Nanobody design against a HIRAN domain-containing protein

The target is a HIRAN domain-containing protein from Alphaproteobacteria.

Target sequence: MGLLGWLFGSKPQRVQYAIEGSGDYELDVVGESHYQAELNRICGGKTDDGHEMEVEALLVEEPTNPYDSNAVAVVIDGLVVAYLPRDDAAAYRQLLSRQKLSGEHLKVDALIVGGWNRGRRGQGHYGVKLDVDMPLTIREEPR

Starting nanobody, numbered sequentially along its chain: QVQLVESGGGLVQPGRSLRLSCAASGYSIRHLRAAWYRQAPGKQRELVASISALGRTNYADSVKGRFTISRDNGKNTVYLQMNSLKPEDTAVYYCNVGRDKYWGQGTQVTVSS

This is the structural model for those sequences.
């Protein structure tokens, strides 16, 4: 079975997992300053009033990260845009381990904010917030 | 400039239905949270229903099972289906898009025999 067959062939329905959130987007992430070009591409450029874009993100464990093997990346549209803070990454990895989901990419709702440009009055950088309730809880996707 | 145009309000008898629409122009709402709020005279504005860009919905307890929020991003429009209307649903209903960023003018819903 070739790669195209894998991507486009018939396959069993898969269970997909997500992190539970109540729609409040209260979890701040870290490292967005290094991914401003990626966030700009995702949002289609800065605007006068900035963005409030609700998008799907994936949480991706990076055990081979040369700077931190405990890192958990936030990925939107296939682009890394941020990382979980250290304590939240630890809690996330423990949750996945307990649920036998280590290595899986879990969905999380994300909010991209900022990215405003008012010319001479200044500009704002992009930020990312995640819709995550504490304590962390896994939800199966709706059927 | 961004505008939200509400329609579908009116006077109806208890137990009947109304469908509110909120058509947005000047800006795509496909990545924005949308919501319906209501305000009766002398009362605080309250959230009735919300829908995220990803389809997650929330409802006030007083309307659960009777009201349904939906969106059609292709038409840049948000809906509120209001079934089994009660006199206590009487209020001005406001469309909101973008977490308090854009608001409609309000449409009156009156439920009275």
């Amino acid at each position: 079975m070739g790669l195209l067959g894998w991507l486009f062939g018939s396959k069993p329905q898969r269970v997909q997992y997500a992190i539970e959130g109540s729609g409040d987007y209260e979890l701040d992430v870290v490292g967005e300053s290094h991914y401003q070009a990626e966030l700009n591409r995702i949002c289609g450029g800065k605007t006068d009033d900035g963005h409030e874009m609700e998008v799907e993100a994936l949480l991706v464990e990076e055990p081979t990260n040369p700077y931190d093997s405990n890192a958990v990346a936030v990925v939107i549209d296939g682009l890394v845009v941020a990382y979980l803070p250290r304590d939240d990454a630890a809690a996330y990895r423990q949750l996945l381990s307990r649920q036998k989901l280590s290595g899986e990419h879990l969905k999380v709702d994300a909010l991209i904010v900022g990215g405003w440009n008012r010319g001479r009055r200044g500009q704002g950088h992009y930020g990312v917030k995640l819709d995550v309730d504490m304590p962390l809880t896994i939800r199966e996707e709706p059927r | 400039q961004v505008q939200l145009v509400e329609s579908g309000g009116g006077l109806v008898q208890p137990g009947r239905s109304l469908r509110l629409s909120c058509a947005a122009s000047g800006y795509s709402i496909r990545h924005l949270r949308a919501a319906w709020y209501r305000q009766a005279p002398g009362k605080q504005r309250e959230l009735v229903a919300s829908i995220s860009a990803l389809g997650r919905t929330n409802y006030a307890d007083s309307v659960k099972g009777r009201f349904t929020i939906s969106r059609d991003n292709g038409k840049n429009t948000v809906y509120l289906q209001m079934n089994s209307l009660k006199p206590e649903d009487t209020a001005v209903y406001y469309c909101n898009v973008g977490r308090d960023k854009y608001w409609g003018q309000g449409t009156q819903v009156t439920v009275s025999s």

All structures and binding outcomes here are computed predictions, not measurements.

1. S52T/R56S is predicted to make the nanobody bind far worse than the starting design, which serves as the baseline. Binder R56 forms a salt bridge with target D109, despite lying near target R139, while binder S52 only grazes target E54. The mutant cannot be placed reliably, plausibly because serine lacks the charge and reach to keep that bridge.

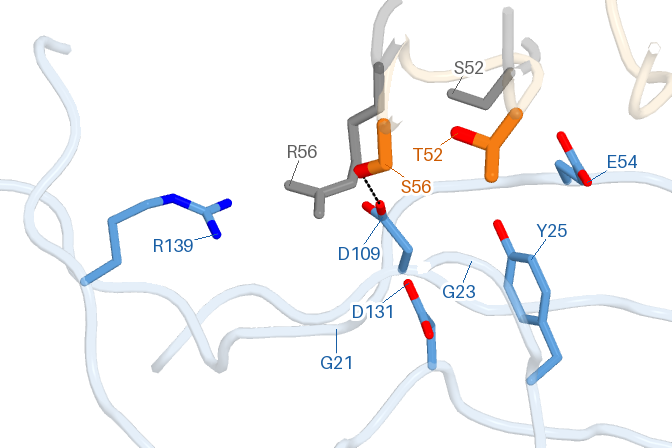
S52T/R56S near target E54, D109 and R139, with old side chains gray, new ones orange and target residues blue. Only one of the repeated predictions is pictured each time, with dashes for its possible hydrogen bonds; the text goes by what most predictions agree on, which may be fewer bonds.

2. L32D/S52L yields a binder expected to grip the target far less firmly than the baseline. L32, in CDR1, rests against target E52 before the change, and no clear binding mode emerges afterward. An aspartate beside that glutamate could be repelled, although the bulkier leucine at binder position 52 may also contribute.

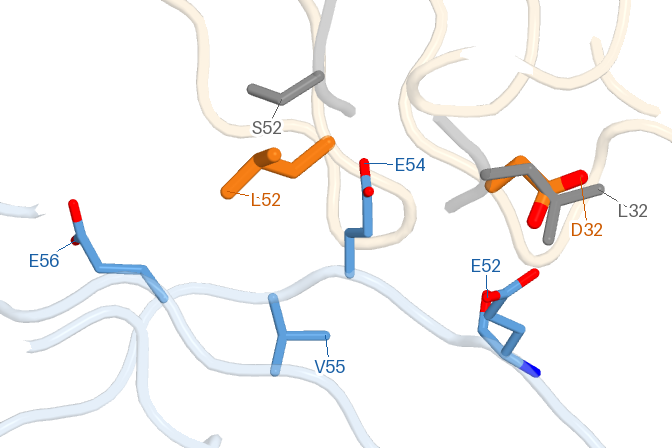
L32D/S52L with target E52, E54, V55 and E56.

3. Relative to the baseline, A53S/N58Y makes the modelled interaction much weaker. In CDR2, A53 lies against target E54 and hydrogen-bonds to it through the backbone, whereas N58 has no lasting contact. Serine could in principle keep that bond, so the contacts do not explain why the mutant's placement becomes uncertain.

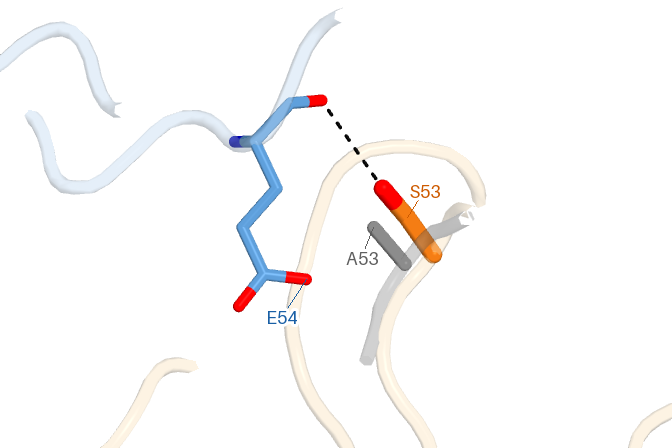
A53S beside target E54.

4. S52T/A53N falls far short of the baseline in predicted binding. Both mutations enlarge CDR2 side chains next to target E54, and the variant finds no dependable orientation. A branched threonine or a polar asparagine may disturb how the loop meets that glutamate.

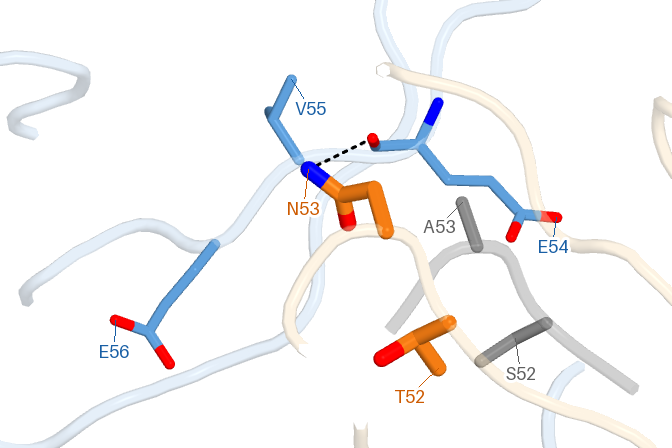
S52T/A53N with target E54, V55 and E56.

5. The L32N/S52E mutant is predicted to bind much less avidly than the baseline. The original residues touch target E52 and, lightly, target E54, respectively, while the new contacts are unresolved. Adding a carboxylate beside this acidic strand is a plausible cost.

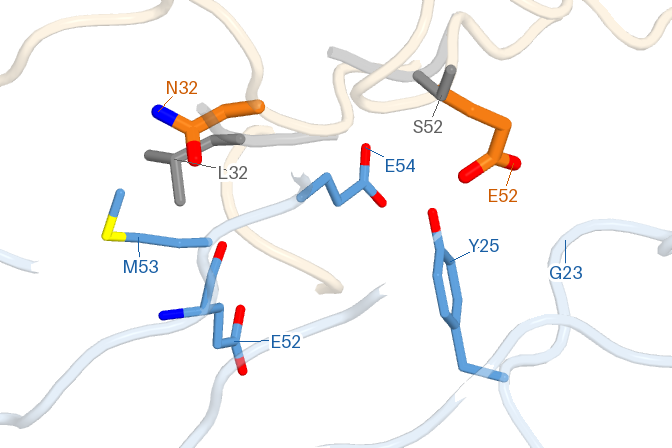
L32N/S52E laid onto the baseline pose, with target E52, M53 and E54.

6. One would expect the A53L/G98R variant to bind far more weakly than the baseline. Binder A53 sits against target E54, and G98 in CDR3 brushes target E52. With no credible complex to inspect, a poor fit of leucine cannot be distinguished from a loss of glycine's flexibility.

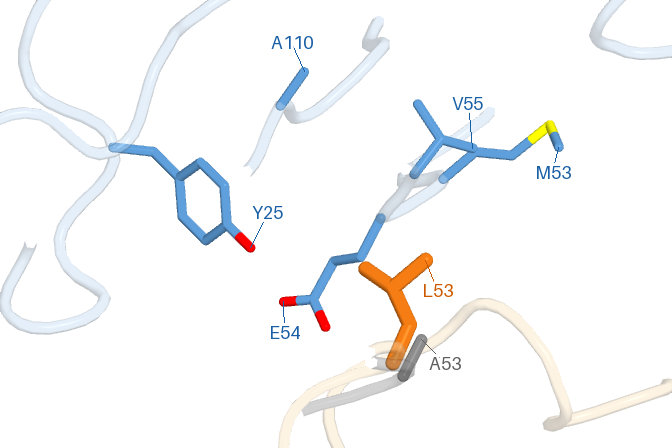
A53L laid onto the baseline pose, with target M53, E54 and V55.

7. Y27T/L32S is predicted to make the nanobody bind better, and this variant becomes the baseline. In CDR1, Y27 grazes target H51, whereas T27 has no persistent partner. Serine replaces the packing of L32 against target E52 with light contact to target E52 and E54. A small polar residue may suit these carboxylates better than leucine, but no new bond explains the gain, and neither mutation is tested alone.

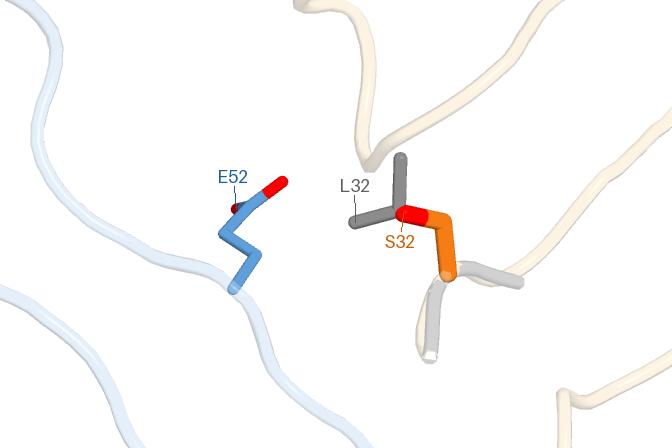
L32S beside target E52.

8. A53F/N58S yields a binder computed to hold the target far less firmly than the new baseline. Binder A53 supplies a backbone hydrogen bond to target E54, and binder N58 has no stable partner. The variant's position is poorly defined. The ring may fit badly in CDR2 as it stands, or N58 may support the loop indirectly.

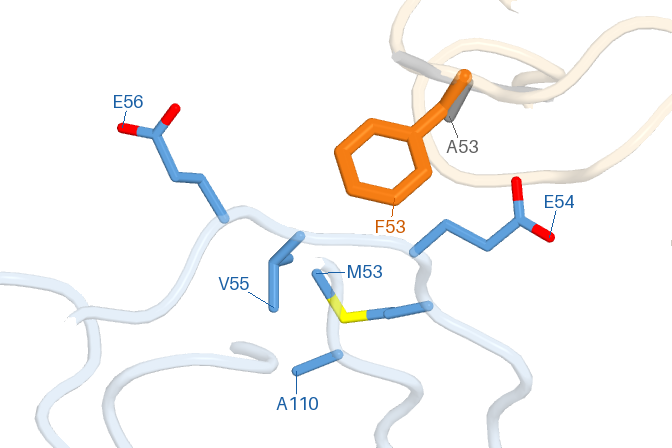
A53F laid onto the baseline pose, with target E54, V55 and E56.

9. Relative to the baseline, S32R/L54R greatly weakens the predicted interaction. Binder S32 skims target E52 and E54, and binder L54 lies against target V55 and D109. The mutant docks unconvincingly, which suggests that adding positive charge near acidic residues is not sufficient when long side chains must also fit.

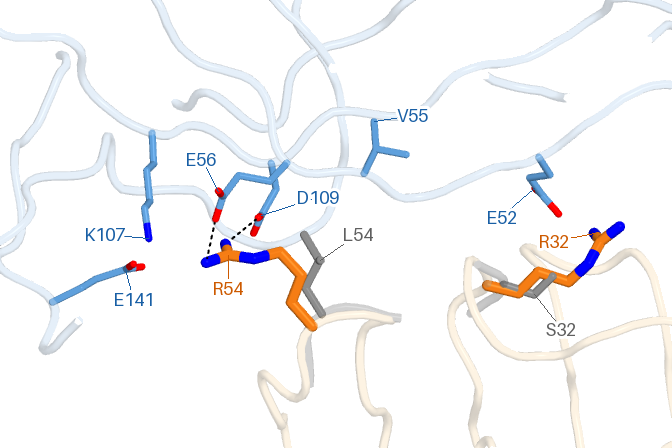
S32R/L54R with target E52, V55, E56 and D109.

10. L54I/R56E underperforms the baseline by a wide computed margin. Binder R56 bridges to target D109 and E141 in this baseline, and binder L54 contacts target V55 and D109. No reliable arrangement replaces these contacts. Glutamate probably turns attraction to the target's acids into repulsion, though isoleucine's different branching may matter too.

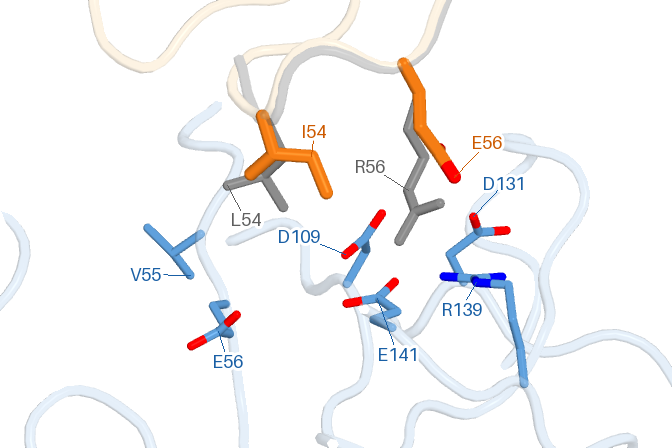
L54I/R56E laid onto the baseline pose, with target V55, D109 and E141.

11. The A53V/L54G mutant is expected to bind far less avidly than the baseline. Glycine removes the side chain that meets target V55 and D109, and valine adds branching beside the backbone that bonds to target E54. Lost packing or a looser CDR2 could account for the absence of a well-defined complex.

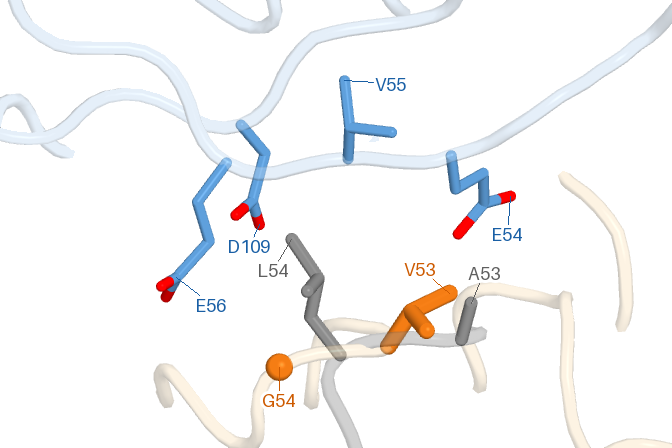
A53V/L54G with target E54, V55, E56 and D109.

12. One would expect R30S/H31G/A53S/N58Y to bind much more weakly than the baseline. Binder H31 rests on target M53, and both H31 and A53 bond through their backbones to target E54. Binder R30 and N58 lack steady contacts. The mutant's geometry is uncertain, and since A53S/N58Y also fares poorly in round 3, the lost histidine need not be the cause.

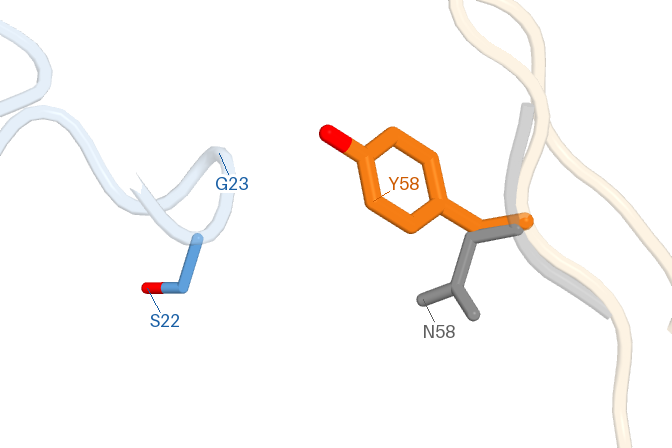
N58Y laid onto the baseline pose, with target S22 and G23.

13. A53F/L54N is predicted to improve binding, and both mutations join the baseline. Binder F53 keeps the backbone hydrogen bond to target E54 and lies across target E54, V55 and D109. Binder N54 trades leucine's packing for a hydrogen bond to target D109. Elsewhere, binder R56 stops packing against target D109 but gains a salt bridge to target D131, and binder R99 gains a hydrogen bond to the backbone of target G23. The ring appears to take over the surface that leucine covered. Competition between the two could explain round 8, although N58S complicates that comparison.

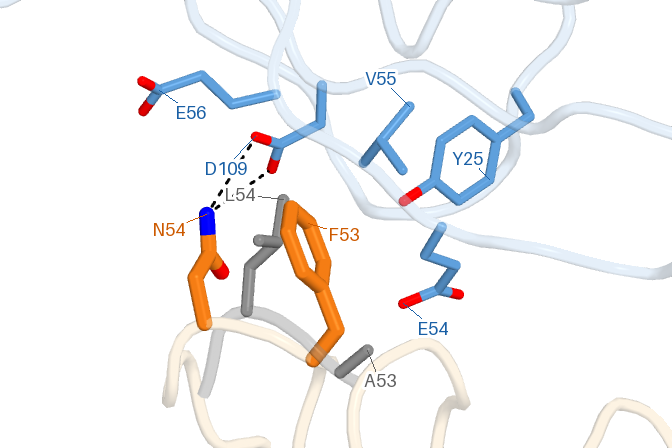
A53F/L54N with target E54, V55 and D109.

14. R33K/F53H/G98K/R99I yields a binder with a far weaker predicted grip than the baseline. R99, in CDR3, forms a salt bridge with target E54, contacts target Y25 and E52, and bonds to the backbone of target G23. Isoleucine cannot supply those polar interactions, and histidine makes the ring at binder position 53 smaller and more polar. Binder R33 and G98 only brush the target. The variant has no trustworthy placement, and the four effects cannot be separated.

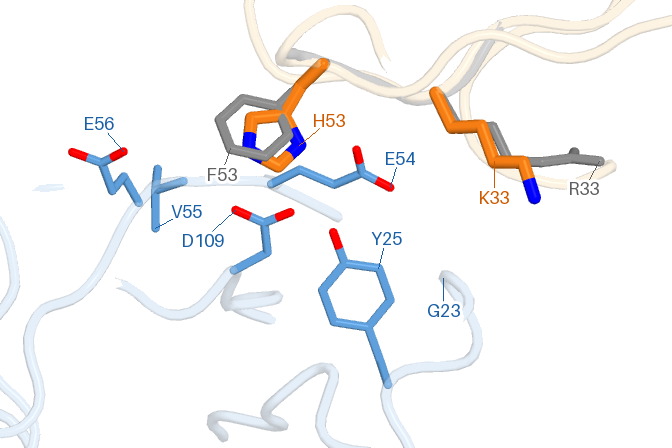
R33K/F53H laid onto the baseline pose, with target E54, V55 and D109.

15. Relative to the baseline, R30E/H31K/A34M/D100G strengthens the modelled interaction, and all four mutations are kept. Binder K31 retains histidine's packing against target M53 and its backbone pairing with target E54, but lacks its additional hydrogen bond to that backbone. The other mutated positions make no lasting contact before or after. The gains appear in CDR3, where K101 meets target D49 and bonds to the backbone of target G50, and Y102 hydrogen-bonds to target D49. Binder R56 also no longer lies near the like charge of target R139. Replacing D100 with glycine may let CDR3 approach the acidic loop, but no variant isolates this effect.

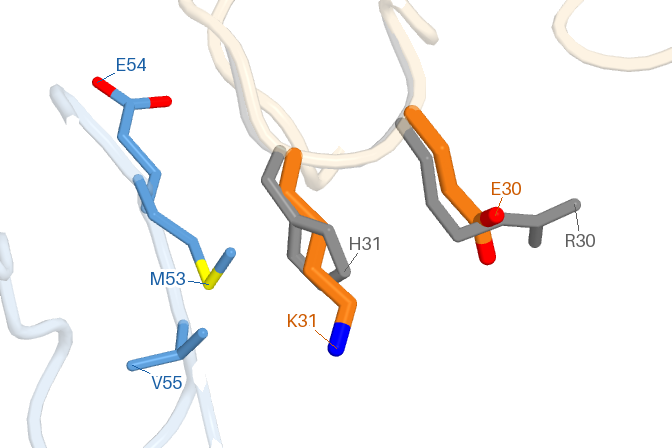
R30E/H31K with target M53, E54 and V55.

16. The F53I/R56G mutant is predicted to bind much less avidly than this baseline. It gives up the ring covering target E54, V55 and D109, along with the arginine that bridges to target D109 and D131 and bonds to the backbone of target G21. Either loss could explain why it settles into no clear position.

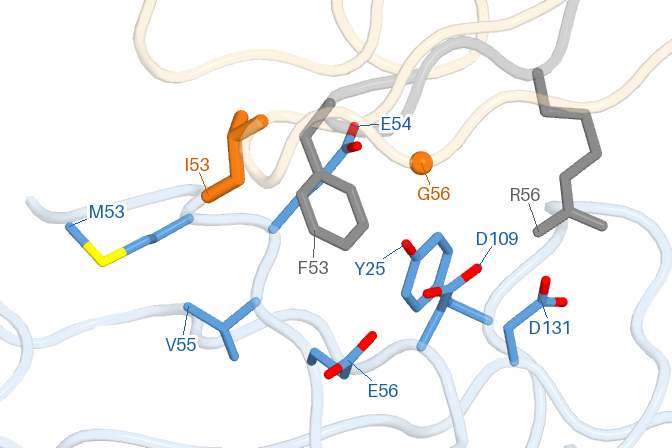
F53I/R56G with target E54, V55, D109 and D131.

17. One would expect S32K/R33L/F53H/R56H to bind far less tightly than the baseline. Binder S32 and R33 touch target E54 only lightly, while F53 and R56 provide packing and salt bridges. The new contacts cannot be assigned with confidence. Histidine, shorter than arginine and mostly neutral, is probably a poor partner for target D109 and D131.

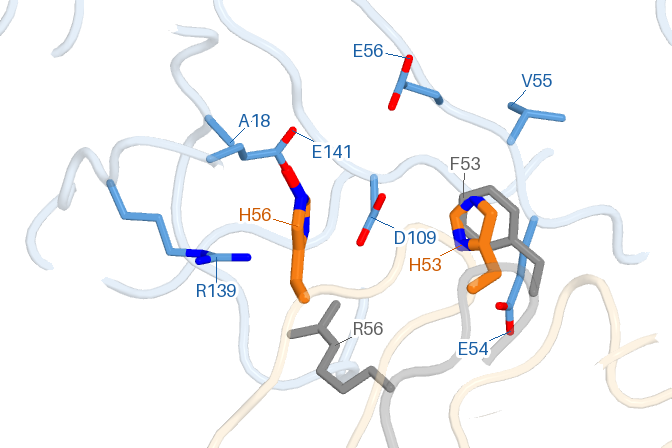
F53H/R56H with target E54, V55 and D109.

The best design comes from round 15 and carries Y27T/R30E/H31K/L32S/A34M/A53F/L54N/D100G. It is predicted to bind far better than the starting nanobody, with moderate confidence in its modelled interface.

Final sequence: QVQLVESGGGLVQPGRSLRLSCAASGTSIEKSRMAWYRQAPGKQRELVASISFNGRTNYADSVKGRFTISRDNGKNTVYLQMNSLKPEDTAVYYCNVGRGKYWGQGTQVTVSS

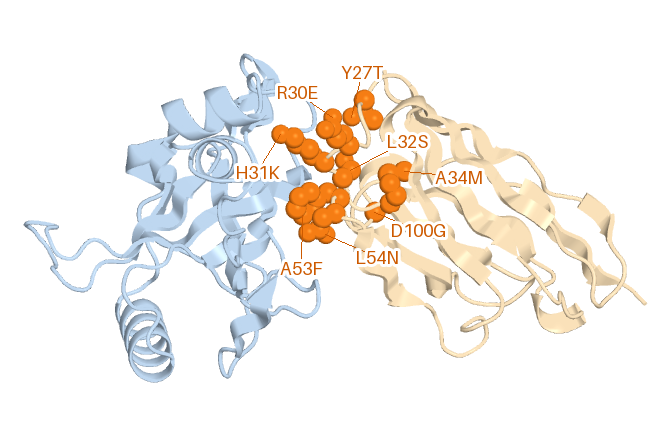
The final complex, with the target pale blue, the binder pale orange and side chains that differ from the start as orange spheres.

The predictions favor a binder that hydrogen-bonds along the target's acidic E52 to E56 strand and places arginines against particular carboxylates. In CDR1, position 31 needs a side chain that can rest on target M53, as lysine and histidine do, while its backbone pairs with target E54. In CDR2, the favored combination is an aromatic F53 over target V55, a polar N54 bonded to target D109, and R56 bridging target D109 and D131. In CDR3, R99 engages target E52 and E54, while K101 and Y102, next to a glycine at position 100, reach target D49.

The predictions disfavor replacing binder R56 or R99, enlarging binder S52, or placing charged residues at binder positions 32, 54 or 98. Changes at binder position 53 fare poorly except for phenylalanine paired with N54. Because every round combines mutations, these preferences are inferred from sets and may not hold for each mutation alone.